The target is a GGDEF domain-containing protein from Clostridium.

Target sequence: MAIISIDLNDFKIVNDTMGHNVGDELLCDFAKILKLTFEKYGFIGRMGGDEFIVILSGHDVTKVKKIIREFNNNILSFNTINNKKYKISASCGYAIRKKDEIISLKEVYKKADKNMYLNKRELKLASNNKEVISK

Starting antibody Fv, with VH and VL each numbered sequentially: VH: QVQLVESGAEVKKPGSSVKVSCKASGGTFSNLSLSWVRQAPGQGPEWMGGIFPGPGLTKYAPKFQGRVTITADDFAGTVYMELSSLRSEDTAMYYCAKIDFSREGPFFGVWGKGTTVTVSS VL: QSVLTQPPSVSAAPGQKVTISCSGSSSNIGSYSVSWYQQLPGTAPKLLIYDNNKRPSGIPDRFSGSKSGTSATLGITGLQTGDEADYYCGTRDSGSNDLLVFGGGTKLTVL

Predicted starting complex, target first:
Amino acid sequence: MAIISIDLNDFKIVNDTMGHNVGDELLCDFAKILKLTFEKYGFIGRMGGDEFIVILSGHDVTKVKKIIREFNNNILSFNTINNKKYKISASCGYAIRKKDEIISLKEVYKKADKNMYLNKRELKLASNNKEVISK
Amino acid sequence: QVQLVESGAEVKKPGSSVKVSCKASGGTFSNLSLSWVRQAPGQGPEWMGGIFPGPGLTKYAPKFQGRVTITADDFAGTVYMELSSLRSEDTAMYYCAKIDFSREGPFFGVWGKGTTVTVSS
Amino acid sequence: QSVLTQPPSVSAAPGQKVTISCSGSSSNIGSYSVSWYQQLPGTAPKLLIYDNNKRPSGIPDRFSGSKSGTSATLGITGLQTGDEADYYCGTRDSGSNDLLVFGGGTKLTVL
């Protein structure tokens, strides 16, 4: 069993700079990407305004990594093949509970959330490096 | 392995329209991003537009905006390109190509064999 | 005219090395990865190099790619008569709404 924690980056900024209606459009588009990617593998839940959870059963590390690559590719496809005023950016992290492992869902989620936060920092560092290189 | 097969060659008169298809197999169709690329005789390839069938998104090159329509049929696993108001300059080989992505930009990893559209008066 | 400039033709003898240049700007090659395509006579283009210097499976290592600033280079060593083809560079261009722009192509003749 695996949990993927997902955070929609910059959602507040889009709401604040482009208005609530554009923010709702972004959220609808993101929901479509979540369904396109994860609905065939497991359960999708919303934890808050810009936070999501995916619960997968019967998947190992290799399969979870492939599913996350599929998710990131779908985001890249969305950002490239449209004329929207915004780009979608998401941070994700996962954790796996082995079949016989005695660990609560809450503990698995906390590990996934920590890994999602590390991914968020990694994405910020990569963006900053591109700006430094181009200058 | 993704495979792409375009419909057969077309001969058209100026002012008419053409609709060509591209059947995709070997992948999850709703996750495939596909482009139409044309190549006039003796010239380089030219991107016309692309589609992401899952969310139903399209993007068109400004040169073809208003004349080209790209659609998808998820059940058939097929993408269509319709080019209207045909001119002799539209005589070309038309390819569908799979769009692949890196963080630095897209590229075309798989190409169909192409189909000829000939516009003659 | 394409925003990506390639020499119209290059030639070399079998076994030799050739390079094919692709010149662009900060809005394309300077910002985005370059891909290269081989088009043998009468065939569709085929991906040869992606992400500036990576080869897809099945492409021999005598094909290489590099990028410096706003220019890209395709290198071909150990030339064979079967390498006689048209070669195109491609990249995204932020100066246009095009997903990918291609160079005008370079005809390689193996003499």

Every structure and outcome here comes from computational prediction rather than measurement.

## Variant 1: VH I51P and L57M

Q: Is the variant with VH I51P and L57M predicted to bind less or more avidly than its parent, the starting design?

A: Far less avidly, so the parent stays. In CDR-H2, VH Leu57 rests against target Phe78, Ile81 and Asn82, while VH Ile51 only grazes target Ile81. The variant cannot be placed reliably on the target. Proline may distort the backbone, but the two replacements cannot be judged separately.

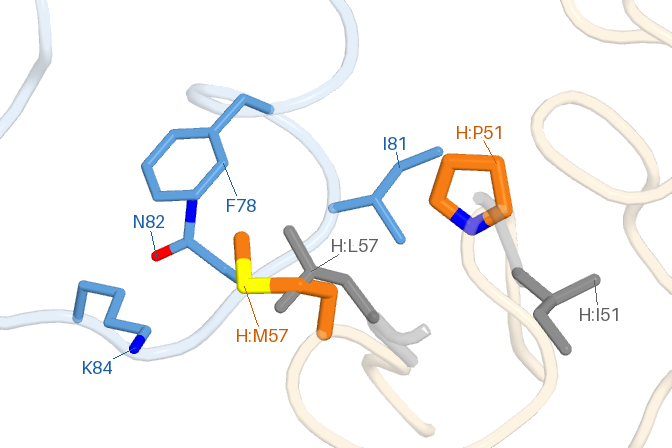
VH I51P and L57M laid onto the parent's pose near target Phe78, Ile81 and Asn82, with old side chains gray, new ones orange and target residues blue. Throughout, dashed lines are the polar contacts of just the one model drawn; the text counts only contacts that most of the models share.

## Variant 2: VH R103E

Q: Is the antibody expected to bind better with VH R103E?

A: Yes, better, and this variant becomes the parent. VH Arg103 in CDR-H3 only brushes target Leu123, and the glutamate has no lasting contact. Nearby, VH Phe101 gains packing against target Ile81, and VH Pro106 against target Thr80. The charge reversal may therefore act indirectly, by changing how the loop settles.

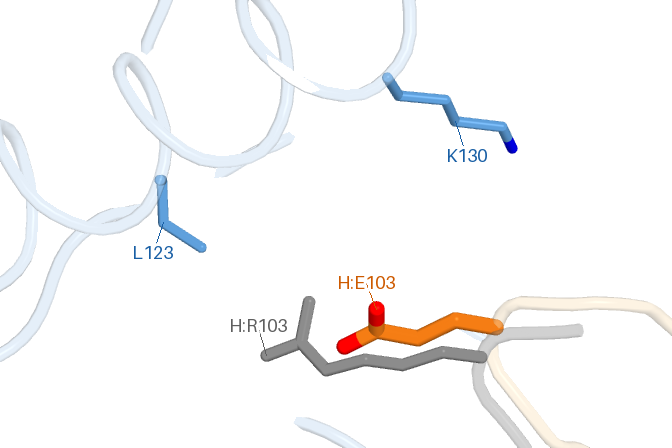
VH R103E with target Leu123 and Lys130.

## Variant 3: VH K59Q

Q: How does VH K59Q look for binding?

A: Very poor: predicted binding deteriorates sharply, and the lysine stays. VH Lys59 in CDR-H2 lies against target Ile81, whereas glutamine yields no dependable binding arrangement. Lysine's long hydrocarbon stem, its positive charge or both may matter here.

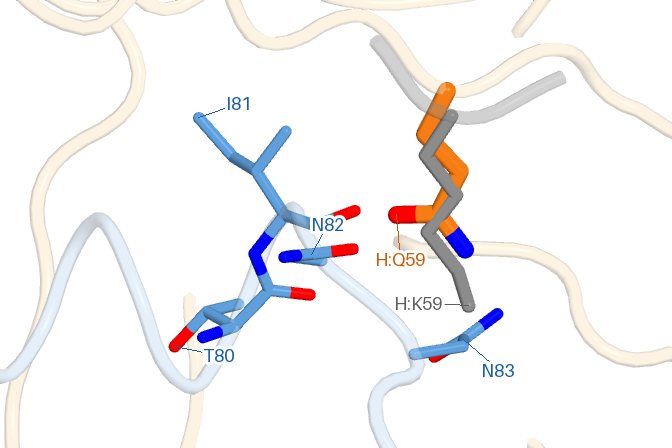
VH K59Q with target Thr80, Ile81, Asn82 and Asn83.

## Variant 4: VH P55L

Q: Is VH P55L favourable or unfavourable for binding?

A: Strongly favourable in the prediction, and it is carried forward. VH Pro55 in CDR-H2 hardly reaches target Leu36, but leucine nestles against target Lys32, Leu36 and Phe78. It probably covers a largely nonpolar helical patch that proline leaves exposed. The gain comes even though VH Asn31 loses its hydrogen bond to target Glu70 and VH Pro106 loses its packing with target Thr80.

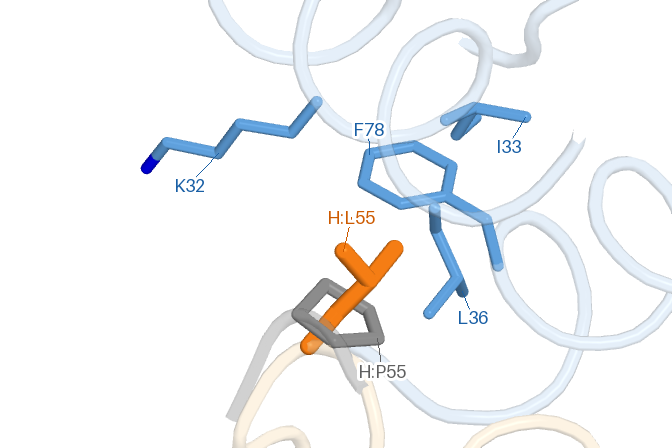
VH P55L with target Lys32, Ile33, Leu36 and Phe78.

## Variant 5: VH L57V

Q: What does VH L57V do to binding?

A: It impairs predicted binding, so the parent is kept. Leucine contacts target Phe78, Ile81 and Asn82, and the shorter valine keeps only the first two. VH Phe52 also loses target Phe78, while VH Leu55 gains target Ile33 and VH Asn31 switches its hydrogen bond from target Asn74 to Glu70. In this parent, the lost packing seems to outweigh the gains.

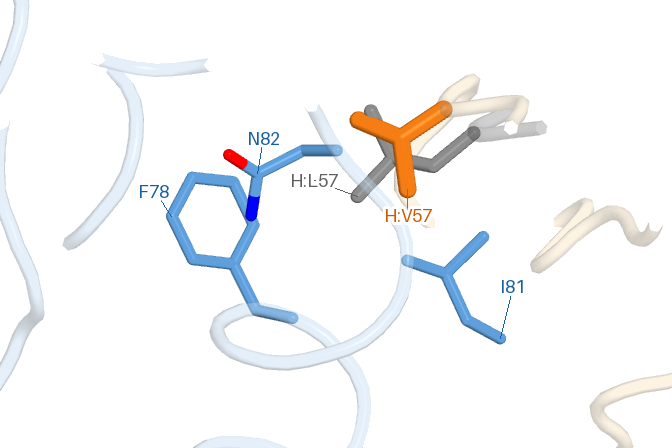
VH L57V with target Phe78, Ile81 and Asn82.

## Variant 6: VH G54D and L57D

Q: Are VH G54D and L57D together a help, a hindrance or neither?

A: A major hindrance to modelled binding, and both are dropped. VH Gly54 sits just within reach of target Leu36, and VH Leu57 covers target Phe78, Ile81 and Asn82. With the aspartates, no trustworthy complex emerges. Burying negative charge against this mostly nonpolar surface is probably costly, though either replacement could be responsible.

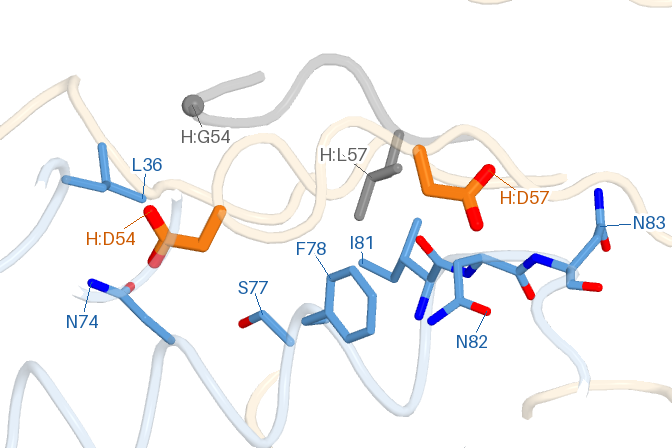
VH G54D and L57D laid onto the parent's pose near target Leu36, Phe78, Ile81 and Asn82.

## Variant 7: VH S33R

Q: Is the VH S33R variant expected to bind less or more avidly than the parent?

A: About equally avidly, so the parent stays. VH Ser33 in CDR-H1 hydrogen-bonds to target Ser77. Arginine keeps that bond and adds packing against target Ser77 and Ile81, while VH Leu55 gains target Ile33. However, VH Asn31 loses its bond to target Asn74, and VH Phe52 loses its packing with target Asn74 and Phe78. The gains and losses plausibly cancel.

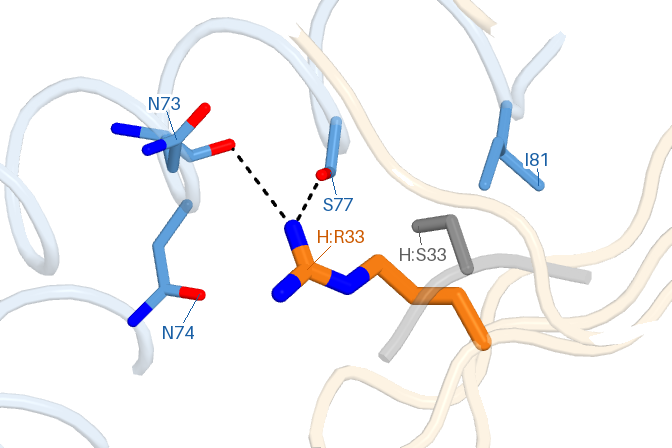
VH S33R with target Asn73, Asn74, Ser77 and Ile81.

## Variant 8: VH S33R and L57V

Q: Is the antibody predicted to bind better with VH S33R and L57V together?

A: Yes, better, and both enter the parent. Where serine bonds only to target Ser77, VH Arg33 hydrogen-bonds to target Asn73, Asn74 and Ser77, as well as the Asn73 backbone, and lies against Ser77 and Ile81. VH Val57 retains all three of leucine's partners, target Phe78, Ile81 and Asn82.

New hydrogen bonds also join VH Lys59 to target Asn83 and the VH Phe101 backbone to target Asn73. As with each single replacement, VH Leu55 gains target Ile33, VH Phe52 loses target Phe78, and VH Asn31 loses its bond to target Asn74. Neither replacement helps alone, so the smaller valine may let the antibody settle where arginine can reach more polar partners.

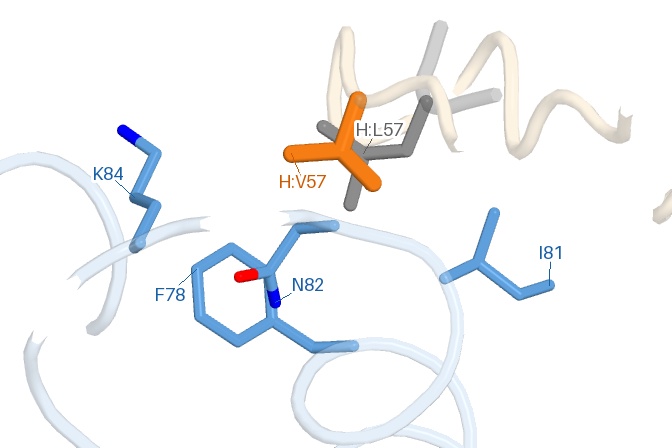
VH L57V with target Phe78, Ile81, Asn82 and Lys84.

## Variant 9: VH T58M

Q: How does VH T58M look for binding?

A: Unremarkable, with predicted binding about unchanged, and the threonine stays. Both side chains merely skim target Ile81, Asn82 and Asn83 from CDR-H2. The bond between VH Lys59 and target Asn83 disappears, which suggests that it contributes little.

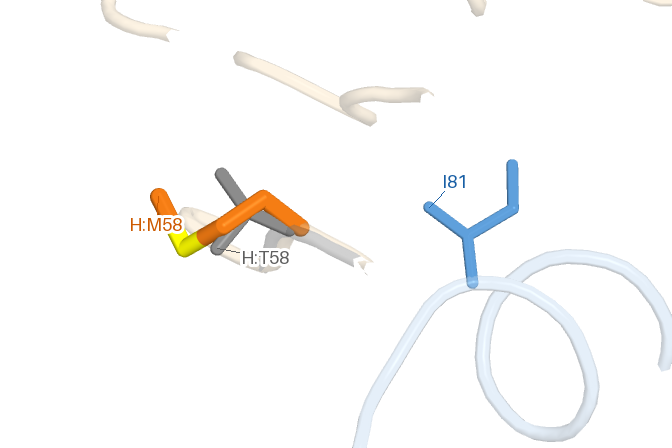
VH T58M with target Ile81.

## Variant 10: VH R33H

Q: Is VH R33H favourable or unfavourable for binding?

A: Strongly unfavourable as computed, so arginine is retained. Histidine preserves the contacts with target Ser77 and Ile81 but loses the hydrogen bonds to target Asn73 and Asn74. The bonds from the VH Phe101 backbone to target Asn73 and from VH Lys59 to target Asn83 also go, as does VH Phe52 packing with target Ile81. Histidine probably lacks the reach and the multiple donors that this network needs.

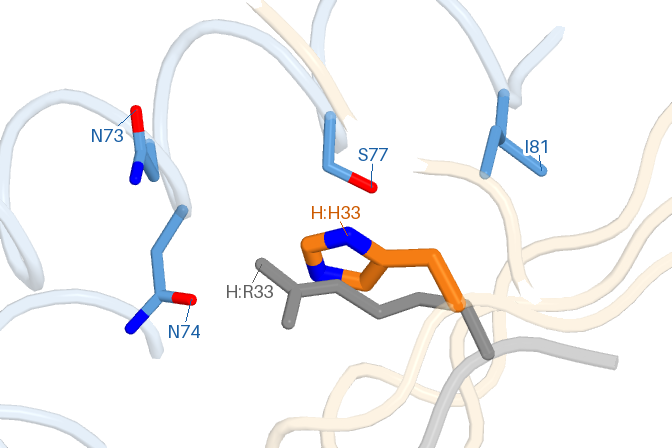
VH R33H with target Asn73, Asn74, Ser77 and Ile81.

## Variant 11: VH L55F

Q: What does VH L55F do to binding?

A: It greatly impairs modelled binding, and leucine stays. Phenylalanine meets the same target residues: Lys32, Ile33, Leu36 and Phe78. VH Asn31 and VH Phe52 even gain packing against target Leu36 and Phe78, respectively, and only the VH Lys59 bond to target Asn83 is lost. These contacts do not explain the drop, though a rigid ring may fit the patch less well.

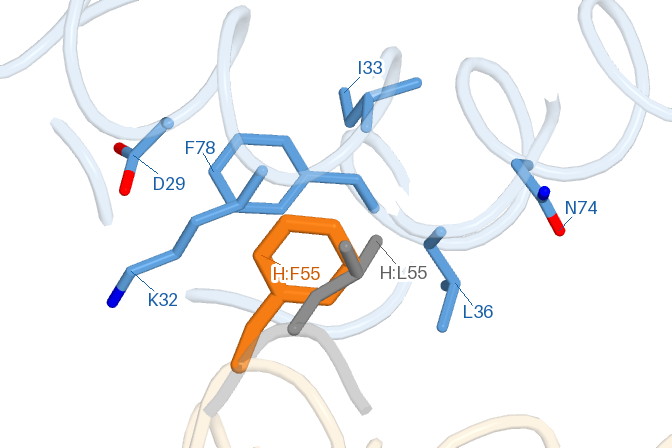
VH L55F with target Lys32, Ile33, Leu36 and Phe78.

## Variant 12: VH V57Y

Q: What is the verdict on VH V57Y: a help, a hindrance or neither?

A: A large hindrance to predicted binding, so valine is kept. Tyrosine still contacts target Phe78 and Asn82 and reaches target Asp29 with a hydrogen bond, but it gives up valine's contact with target Ile81. VH Lys59 loses its bond to target Asn83, and VL Arg92 no longer sits near the like-charged target Lys87. The bulky ring probably spoils the fit around target Ile81, at a cost that neither the new bond nor the eased repulsion repays.

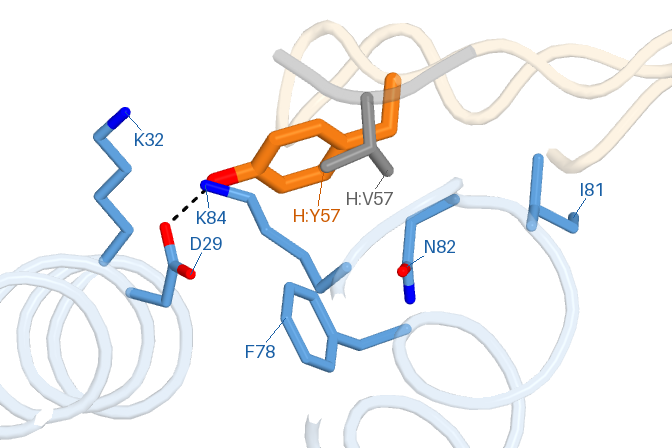
VH V57Y with target Asp29, Phe78, Ile81 and Asn82.

## Variant 13: VH F101Y

Q: Is the VH F101Y variant predicted to bind less or more avidly than the parent?

A: Less avidly, and the parent stands. VH Phe101 in CDR-H3 lies across target Leu76, Ser77, Thr80 and Ile81. Tyrosine trades packing for a hydrogen bond at target Thr80, and the backbone bond for packing at target Asn73. VH Arg33 loses a bond to target Asn73, and both it and VH Phe52 lose target Ile81. Accommodating the hydroxyl seems to unsettle the neighbouring contacts.

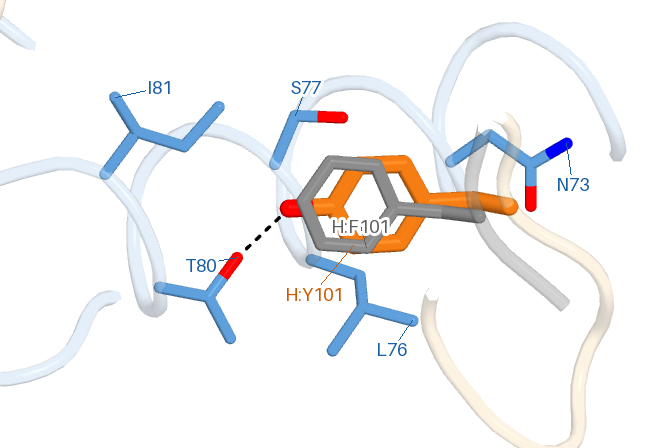
VH F101Y with target Asn73, Leu76, Ser77, Thr80 and Ile81.

## Variant 14: VH G50N and VL N97S

Q: Is the antibody expected to bind better with VH G50N and VL N97S?

A: No, far worse, and neither is kept. VH Gly50 in CDR-H2 scarcely meets target Ile81, whereas asparagine presses against it. In CDR-L3, serine loses the faint contact of VL Asn97 with target Asn83. VH Val57 loses target Ile81, and VL Arg92 parts from target Lys87. VH Lys59 exchanges its bond to target Asn83 for packing and gains a backbone bond with target Ile81. Crowding near target Ile81 is plausible, but neither replacement is tested alone.

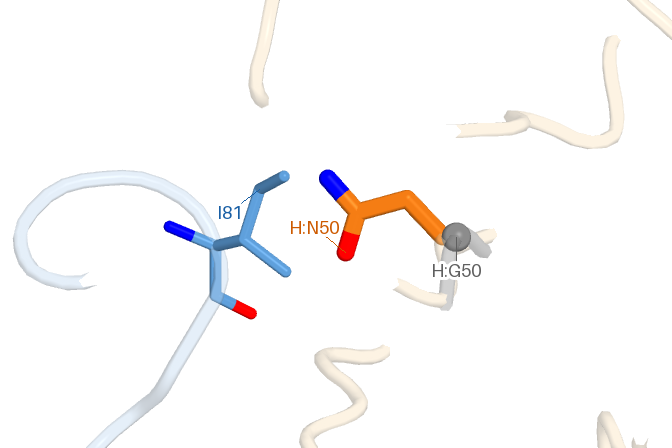
VH G50N with target Ile81.

## Variant 15: VH G50A

Q: How does VH G50A look for binding?

A: Unremarkable: computed binding is about the same, so glycine stays. Alanine turns a marginal contact with target Ile81 into packing, while VH Lys59 loses its bond to target Asn83. There appears to be room for a methyl group, but no net benefit from it.

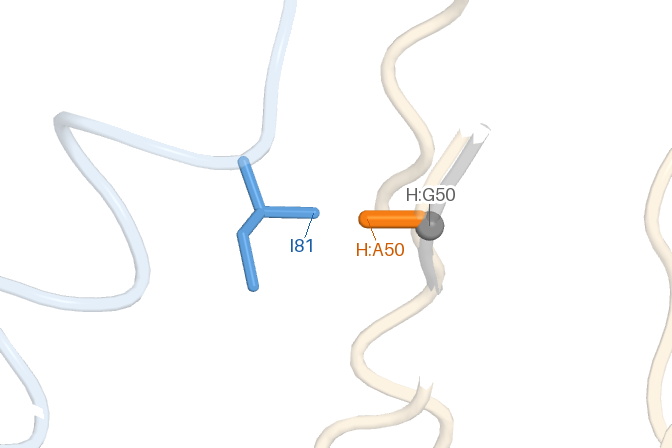
VH G50A with target Ile81.

## Variant 16: VH N31L

Q: Is VH N31L favourable or unfavourable for binding?

A: Neither; it looks neutral in the prediction and is not adopted. In the parent, VH Asn31 in CDR-H1 only grazes target Leu36, Lys40 and Glu70. Leucine settles against target Leu36, but perhaps too near the edge of the interface to matter.

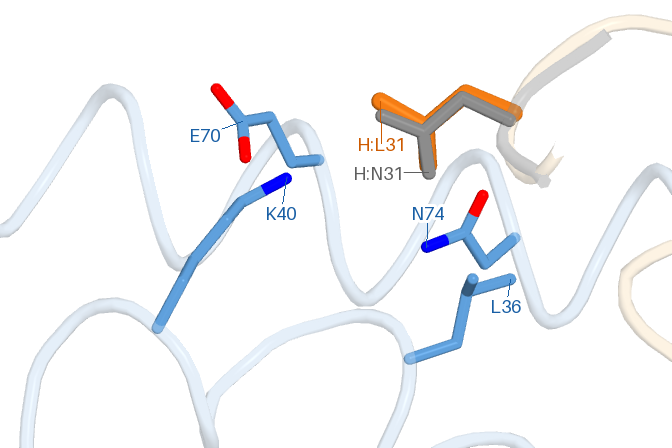
VH N31L with target Leu36, Lys40, Glu70 and Asn74.

## What the predictions favour

The best design is variant 8, which carries VH S33R, P55L, L57V and R103E. It has a confidently modelled interface and is predicted to bind far better than the starting design.

Final sequence: VH: QVQLVESGAEVKKPGSSVKVSCKASGGTFSNLRLSWVRQAPGQGPEWMGGIFPGLGVTKYAPKFQGRVTITADDFAGTVYMELSSLRSEDTAMYYCAKIDFSEEGPFFGVWGKGTTVTVSS VL: QSVLTQPPSVSAAPGQKVTISCSGSSSNIGSYSVSWYQQLPGTAPKLLIYDNNKRPSGIPDRFSGSKSGTSATLGITGLQTGDEADYYCGTRDSGSNDLLVFGGGTKLTVL

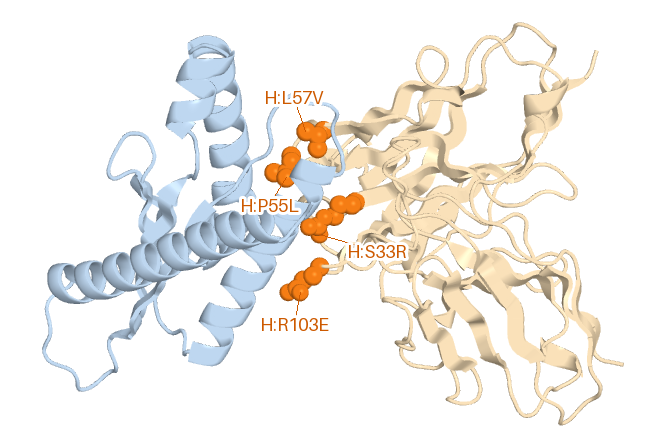
The whole final complex, with the target pale blue, the antibody pale orange and the side chains that differ from the start as orange spheres.

The predictions favour closely fitted nonpolar side chains on the target's helical surface. Leucine at VH 55 covers target Lys32, Ile33, Leu36 and Phe78, and phenylalanine at VH 101 spans target Leu76, Ser77, Thr80 and Ile81. VH Lys59 is worth keeping against target Ile81, although its bond to target Asn83 seems dispensable. VH Phe52 and VL Leu99 supply further packing, but no variant tests them.

The polar patch of target Asn73, Asn74 and Ser77 is best served by the long, hydrogen-bonding arginine at VH 33, provided the compact valine accompanies it at VH 57. Glutamate is preferred to arginine at VH 103, apparently indirectly.

The predictions disfavour phenylalanine at VH 55, tyrosine at VH 57 or 101, histidine at VH 33 and glutamine at VH 59. They also disfavour three pairs: VH I51P with L57M, VH G54D with L57D, and VH G50N with VL N97S. Above all, they favour preserving the fit around target Ile81 and the bonds to target Asn73 over simply adding contacts.